# Fitting a helical minibinder to a glycosyltransferase surface

The surface covered by this binder centred on a hydrophobic patch, where a helix bearing alanine, valine and leucine lay beside a glycine-rich turn. Charged side chains lined its rim. The target was a GT2 family glycosyltransferase from an unclassified Curtobacterium, possibly just one domain of the protein.

Target sequence: MQRSTSPTDHAPLGISIVIPVGGVDDHLHEQFRAVRAQRTARPIDLVVAANRDVAAVRRAVAAHPWPADWSVRTLDASAVRGPAHARNVGWRHADHEIVLFCDGDDLVDAVWAEQMAVAVEAAGTCGGRLEYERLNPPALAARKSSSTDALPVKFRHLPFSPTCALGVRRELLAVADGFDEDLACGEDIDLCWRLAGLGVRMVFVPGAIVHYRLRMDARGAFGQALRYAADDAGLLRRRRPLGARWGIRDTLRQWAATVLAVARTPTGAEARIVAAQRLGGVLGRVWGTVRYRTYAL

Starting minibinder, 73 residues: MSRRERRERREERRRELREKLRRLARKVDDDEEQFKEVRKFIKDLDEEDRQFFVQLYLRYRRRKRRRDDDDDD

This is the structural model for those sequences.
């Protein structure tokens, strides 16, 4: 009897799930339960990369009844501060060809891993759908509006996926040499754009859902936006020769939206959070423009 | 340059890239060393050649993984 040569006769590739962790809280335990509940027949390797509080993270991981056929490891990734380092430590210890990243403070949907894995196996890289309504107040969720139906784009450049919903073939990560640890923020955007330069276009996977947690306080929202926006100028400087664009019309649009957000602060606490985020963004772009000596306002 | 000449140059270039992969695969067996050599090689390729070589490399890695799995039992 002749052996079948159909592609469907091959065993499906295994999944390495990489989670960078900076501390233990109830949200991490919720995410661990969601990861444990993934519906897939593929082999799973869970790699939790502790950037801080390694002993506490090990105890938190050990507290969950992981399936016996999973490989589950907690790695010490505290040598360099930041999620880029933790993700690099994590994926470099991955045992499987499909690497899926998610964060410890979001919530992955039950079919997220399988949906991502099918796309990574076929296309090499993919990004999932961020969903904002389940875990956030309606006013904050509404700000993210229709952007849930496509991969984000920055500077009218290439698509990218936040690392909270990113899938990549391990070999592509190795050839790209992973995340740039010198970036304080935007390491995910930078990696995705470098992967696109290898000829592997990112596929959007609308069925691979991650329920995202927005910042619930104005101080936190401001600080996060400031840090992200400051590094945006560095990304723009790197990519302007390759077609990334940001000009005065974009600046005016952003500033007008910021003025409107500030004007709405009397309407409630959520409006103040939105205004804080936008103000942080504007100030971060000012700082980044100065620091990187490129127009990024 | 004619359409035919462009096609012939592309095919010649692709043969060269396939040969490069064969030499790399024979010379470097360690995965980490091989990744480093691939990074170094593709750095200076133009975009079309880089993309083509990376696709070749991914197919090679998939075949190599199958052989390694067979050797394990």
């Amino acid at each position: 009897m002749q052996r079948s040569t159909s592609p469907t006769d091959h065993a499906p590739l295994g999944i390495s799930i990489v989670i960078p962790v900076g501390g233990v809280d109830d949200h991490l335990h919720e995410q661990f339960r969601a990861v444990r509940a993934q519906r897939t027949a593929r082999p799973i390797d869970l790699v939790v990369a502790a950037n801080r509080d390694v002993a506490a993270v090990r105890r938190a991981v050990a507290a969950h009844p992981w399936p016996a056929d999973w490989s589950v490891r907690t790695l010490d990734a505290s040598a360099v501060r930041g999620p880029a380092h933790a993700r690099n430590v994590g994926w470099r210890h991955a045992d499987h060809e499909i690497v899926l990243f998610c964060d410890g403070d979001d919530l992955v949907d039950a079919v997220w891993a399988e949906q991502m894995a099918v796309a990574v196996e076929a296309a090499g890289t993919c990004g999932g759908r961020l969903e904002y309504e389940r875990l956030n107040p309606p006013a904050l969720a509404a700000r993210k509006s229709s952007s849930t139906d496509a991969l984000p784009v920055k500077f009218r450049h290439l698509p990218f996926s936040p690392t909270c919903a990113l899938g990549v073939r391990r070999e592509l990560l190795a050839v790209a040499d992973g995340f740039d640890e010198d970036l304080a923020c935007g390491e995910d955007i930078d990696l995705c754009w470098r992967l696109a330069g290898l000829g592997v276009r990112m596929v959007f996977v609308p069925g691979a859902i991650v329920h995202y947690r927005l910042r619930m306080d104005a101080r936190g929202a401001f600080g996060q936006a400031l840090r992200y926006a400051a590094d945006d100028a560095g990304l723009l400087r790197r990519r302007r020769p390759l077609g990334a664009r940001w000009g005065i019309r974009d600046t005016l649009r952003q500033w007008a939206a910021t003025v409107l957000a500030v004007a709405r602060t009397p309407t409630g606490a959520e409006a103040r959070i939105v205004a804080a985020q936008r103000l942080g963004g504007v100030l971060g772009r000012v700082w980044g423009t100065v620091r990187y000596r490129t127009y990024a306002l | 340059m004619s359409r035919r000449e462009r096609r012939e140059r592309r095919e010649e270039r692709r043969r060269e890239l396939r040969e490069k992969l064969r030499r790399l695969a024979r010379k470097v067996d360690d995965d980490e060393e091989q990744f480093k050599e691939v990074r170094k090689f593709i750095k200076d390729l133009d975009e079309e050649d880089r993309q083509f070589f990376v696709q070749l490399y991914l197919r090679y890695r998939r075949r190599k993984r199958r052989r390694d799995d067979d050797d394990d039992d």

All structures and binding effects here were computed rather than measured. The binder faced the target with its second and third helices, and each set of replacements was made on the best sequence so far, called the working design.

## Helix 2 and the hydrophobic patch

The first design was p.Arg39His + p.Asp49Gly + p.Gln55Glu. Binder Arg39 had hydrogen-bonded to the backbone of target Ala174 and formed a salt bridge with target Asp177. On binder helix 3, Gln55 grazed the target and Asp49 had no steady partner. Modelled in complex, the variant seemed a far weaker binder. It had no reliable placement, leaving the responsible replacement unclear.

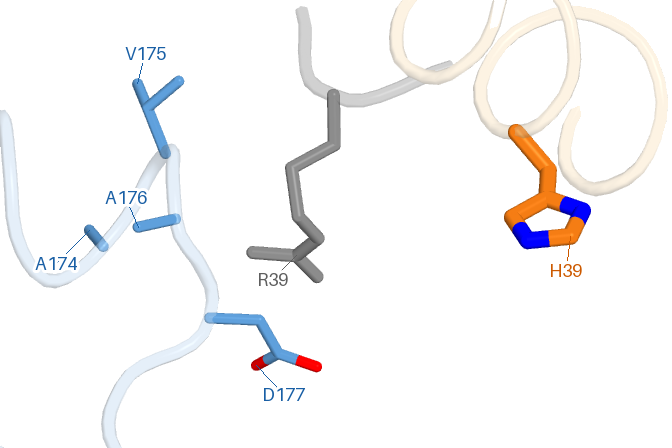
Binder p.Arg39His is overlaid on the earlier pose, with the old side chain gray, the new one orange and target Ala174 to Asp177 blue. Each close-up shows one of several predicted models, with close polar atoms joined by dashes; the text follows the consensus of the predictions, so the two can differ.

In p.Phe35Ala + p.Glu48Asp, the binder's phenylalanine had rested on target Ala174, while the glutamate made no lasting contact. The variant was predicted to bind more strongly and became the working design. Binder Ala35 touched both Ala174 and Val175 of the target. A methyl group may have let the helices nest more closely, although the two replacements were not tested separately.

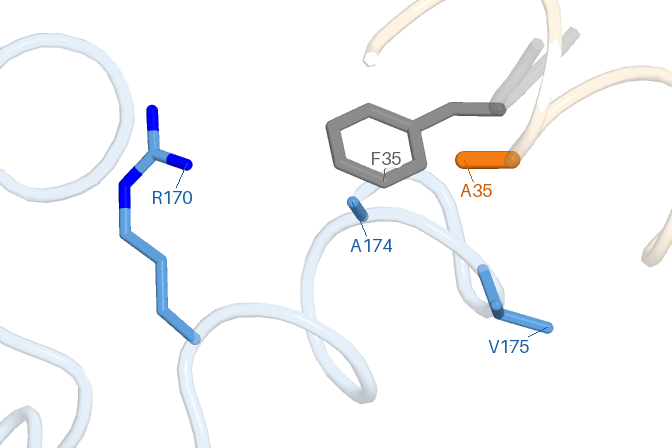
Binder p.Phe35Ala is shown beside target Arg170, Ala174 and Val175.

Next, p.Ala35Met + p.Val54Met changed that alanine and a helix 3 valine that brushed target Leu172, Leu198 and Val200. The pair likely disfavored complex formation, by a wide margin. No dependable binding arrangement emerged, perhaps because one or both methionines were too long for the space.

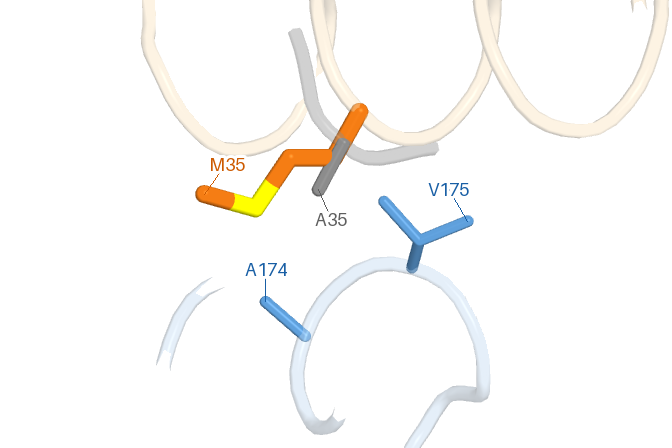
Binder p.Ala35Met appears with target Ala174 and Val175.

In p.Lys20Glu + p.Ala35Phe + p.Arg62Tyr + p.Asp69Arg, binder Ala35 had sat on the patch and Arg62 near target Arg169, while the other two lacked steady partners. These changes sharply decreased predicted affinity. The binder shifted, its Phe35 meeting target Glu171 and Ala174. It gained a hydrogen bond to the target backbone at Gly199 but lost those at Gly197 and Asp95. The restored ring may have contributed to the displacement.

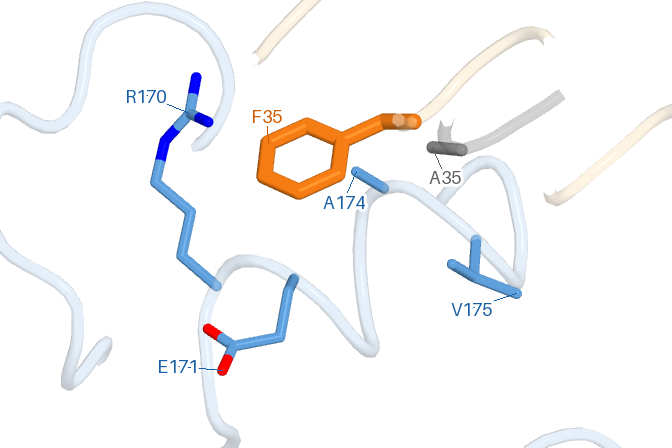
Binder p.Ala35Phe is drawn with target Arg170, Glu171, Ala174 and Val175.

## Where both helices met the patch

The design p.Arg39Leu + p.Val54Met + p.Arg62Met + p.Arg65Lys altered the valine over the patch and three arginines, which had respectively paired with target Asp177, neighboured target Arg169 and leaned on target Glu97. There was reason to expect much weaker binding. The binder could not be placed with confidence, and either lost polar contacts or crowding at position 54 could have been responsible.

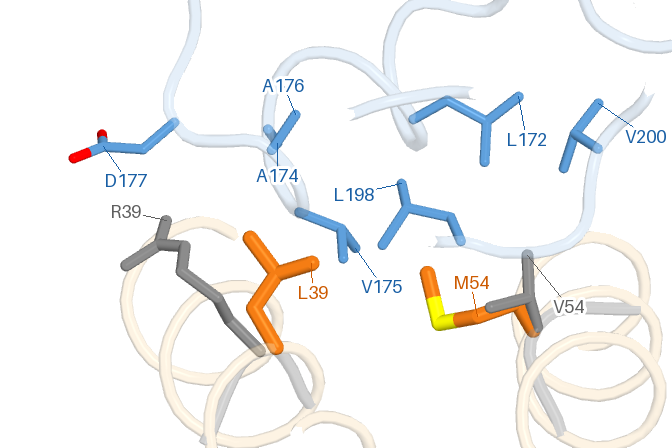
Binder p.Arg39Leu + p.Val54Met is overlaid on the earlier pose near target Leu172, Val175, Asp177 and Leu198.

Before p.Ala35Met + p.Val38Trp + p.Arg50Thr, binder Ala35 and Val38 both touched target Val175, and binder Arg50 hydrogen-bonded to the backbone of target Gly197. Following the replacements, predicted binding was greatly reduced. With no trustworthy structure, the reasons remained guesses: too much bulk on helix 2, or a threonine too short to reach the turn.

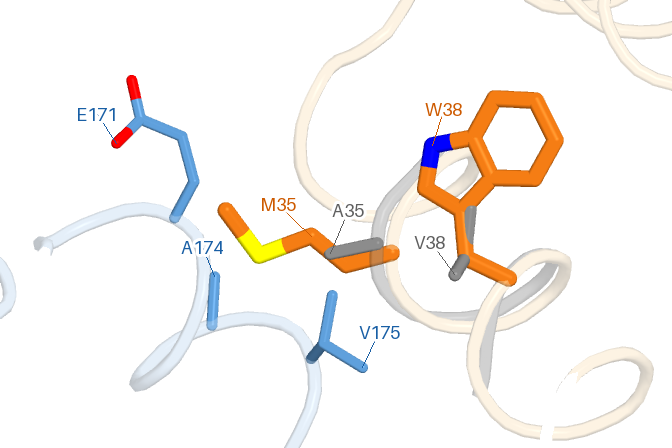
Binder p.Ala35Met + p.Val38Trp is superimposed on the earlier pose beside target Glu171, Ala174 and Val175.

The pair p.Gln34Glu + p.Ile42Leu changed a helix 2 glutamine without a steady partner and an isoleucine that skimmed target Val175 and Leu198. The modelled variant seemed about equal as a binder and was not kept. Binder Leu42 settled against target Leu198, and binder Arg62 paired with target Glu121, but the salt bridge to target Asp177 disappeared. Gains and losses may have cancelled.

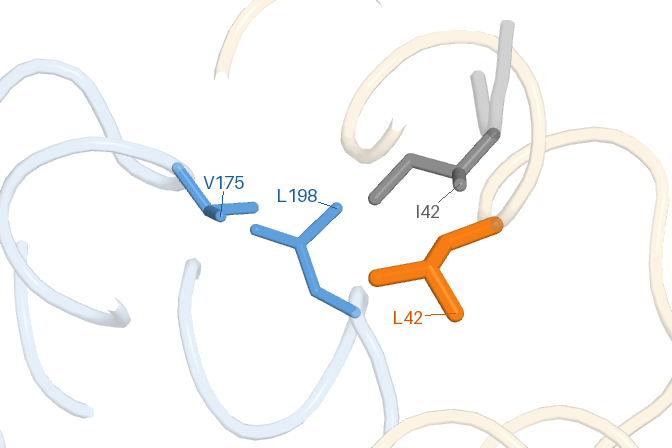
Binder p.Ile42Leu is shown with target Val175 and Leu198.

In p.Ala35Ser + p.Val38Ala + p.Tyr57Met + p.Arg66Lys, the first three original residues had all contacted target Val175, while the arginine just reached target His10. The variant was computed to bind far less strongly than the working design. Its position was uncertain, but thinning the hydrophobic cover over that target valine plausibly hurt.

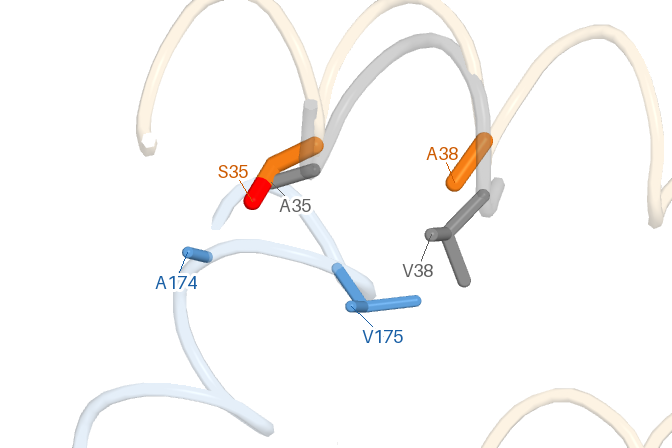
Binder p.Ala35Ser + p.Val38Ala appears beside target Ala174 and Val175.

## Helix 3 and the charged rim

Then came p.Glu19Lys + p.Arg50Lys + p.Arg62Asp + p.Arg67Gly. Binder Arg50 had engaged target Gly197 and Leu198, binder Arg62 had faced the like charge of target Arg169, and the others had no stable contacts. The combination likely favored complex formation, and all four replacements were carried forward. In a shifted pose, binder Asp62 formed a salt bridge with target Arg169, while binder Lys50 only grazed the turn. Turning repulsion into attraction was the most plausible benefit, though it was not isolated.

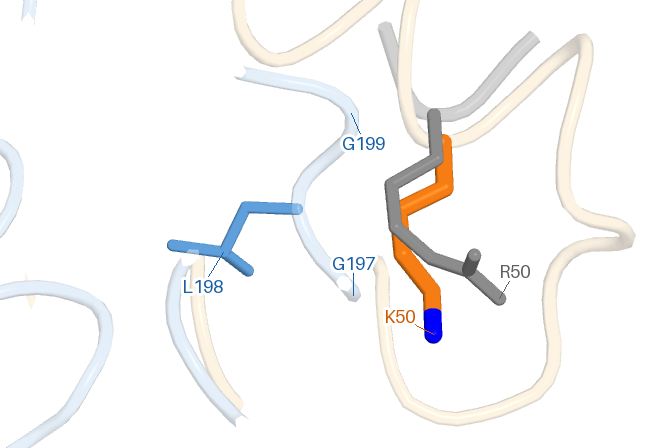
Binder p.Arg50Lys is drawn with target Gly197, Leu198 and Gly199.

With p.Val38Arg + p.Arg61Gly, the outgoing residues had rested on target Val175 and Glu171, respectively. The change greatly decreased the binder's computed affinity. Its Arg38 paired with target Glu171, but the binder moved and lost contacts with target Ala174 and Asp177, and its Gly61 had no partner. New salt bridges apparently could not repay the disturbed packing, and glycine may also have loosened helix 3.

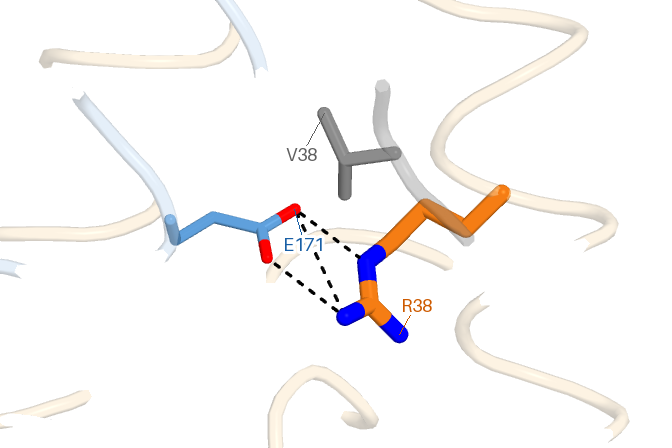
Binder p.Val38Arg is shown near target Glu171, with the old binder laid onto the new pose.

In p.Ile42Met + p.Leu58Met + p.Arg66Glu, the isoleucine had brushed the patch, the leucine had lain against target Leu172, and the arginine by then had no steady contact. Binding was expected to be neither much stronger nor much weaker, so the working design stayed. Binder Met42 reached target Leu198 and binder Met58 met target Ala123 and Arg169, while the bridge to target Asp177 was lost. Both positions seemed to tolerate a flexible hydrophobic side chain.

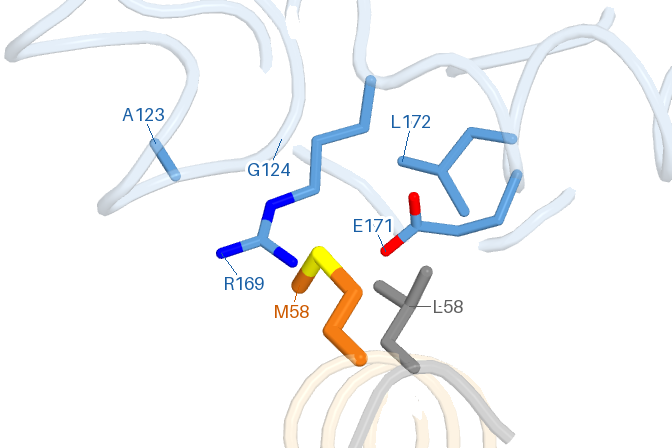
Binder p.Leu58Met appears among target Ala123, Arg169, Glu171 and Leu172.

## The patch, its edges and the binder's tail

The design p.Arg39His + p.Phe52Asp + p.Asp68Glu revisited the arginine that contacted target Ala174, Val175 and Asp177, along with two residues lacking steady partners. Following these replacements, predicted binding was enhanced, and this became the working design. The binder shifted, with its His39 lying on target Val175 and Leu198. Binder Lys50 hydrogen-bonded to the backbone of target Gly197, and binder Glu68, in the tail, to target His10.

A compact ring may have suited the patch in this pose. Because the same histidine appeared in the much weaker first design, its value probably depended on the surrounding sequence, or its companions drove the outcomes.

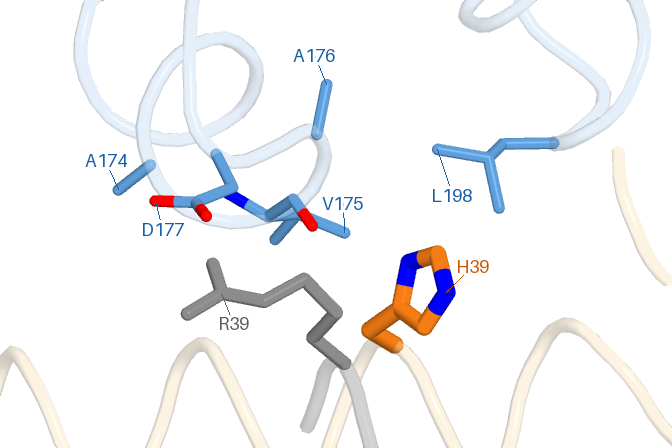
Binder p.Arg39His is drawn beside target Ala174, Val175, Asp177 and Leu198.

In p.Val54Asp + p.Asp69Thr, the valine had nestled against target Leu172 and Val200, while the tail aspartate had no regular partner. Modelled with the target, the variant seemed a much weaker binder. No convincing complex formed, probably because burying a carboxylate among hydrocarbons strips away its water without offering a compensating charge.

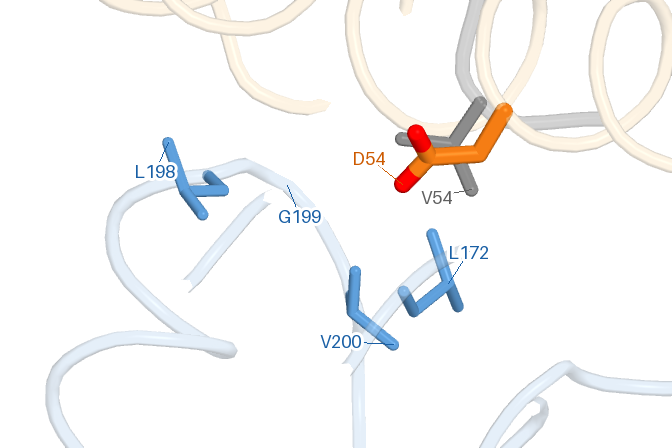
Binder p.Val54Asp is overlaid on the earlier pose near target Leu172, Leu198 and Val200.

The pair p.His39Ile + p.Asp69Leu replaced the histidine on target Val175 and Leu198 and that same tail aspartate. The variant was predicted to bind far less strongly than the working design. Binder Ile39 kept target Val175 but lost target Leu198, which binder Val54 picked up, and binder Leu69 grazed target Arg3. These modest contact changes did not explain so large a drop.

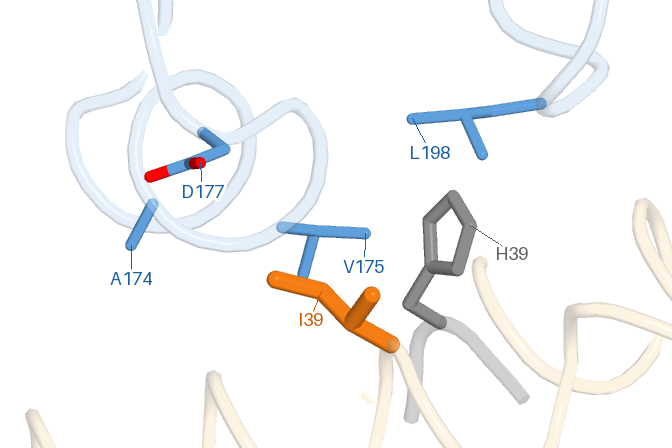
Binder p.His39Ile is shown with target Ala174, Val175, Asp177 and Leu198.

In p.Val38Trp + p.Leu58Asp + p.Arg65Asn + p.Gly67Asp, the valine had touched target Val175, the leucine target Arg169 and Leu172, and the arginine had formed a salt bridge with target Glu97. The glycine had no partner. Together the replacements likely disfavored complex formation severely. The binder's placement was unresolved, and crowding, buried charge or the missing salt bridge could each have contributed.

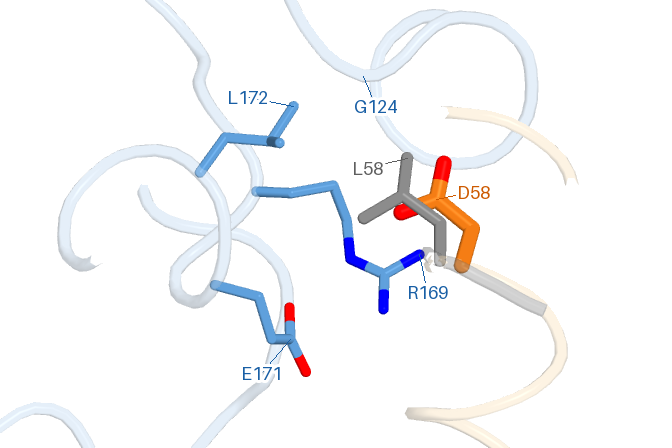
Binder p.Leu58Asp is superimposed on the earlier pose beside target Gly124, Arg169, Glu171 and Leu172.

## The interface as a whole

The best design, predicted to bind far better than the start, carried p.Glu19Lys + p.Phe35Ala + p.Arg39His + p.Glu48Asp + p.Arg50Lys + p.Phe52Asp + p.Arg62Asp + p.Arg67Gly + p.Asp68Glu.

Final sequence: MSRRERRERREERRRELRKKLRRLARKVDDDEEQAKEVHKFIKDLDEDDKQDFVQLYLRYRDRKRRGEDDDDD

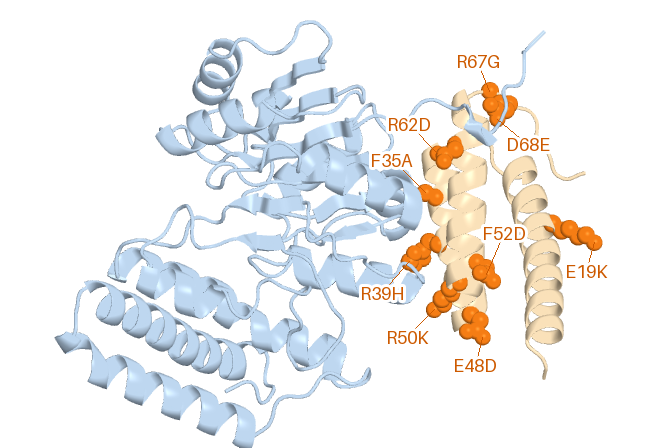
The final complex shows the target in pale blue and the binder in pale orange, with side chains that differ from the start as orange spheres.

The predictions favored a close, mostly hydrophobic fit over target Leu172, Ala174, Val175, Leu198 and Val200. Binder helix 2 supplied a small Ala35, a compact Val38 and, in this setting, His39, while helix 3 supplied Val54 and Tyr57. Binder positions 42 and 58 accepted more than one medium-sized hydrophobic side chain.

Around the rim, they favored complementary polar groups: binder Lys50 at the backbone of target Gly197, binder Asp62 opposite target Arg169, binder Arg65 opposite target Glu97, and hydrogen bonds from the tail to target His10. They disfavored designs with added bulk at binder positions 35, 38 or 54, charge at 38, 54 or 58, or less cover over target Val175. Every design changed several residues at once, so each of these preferences remained an inference.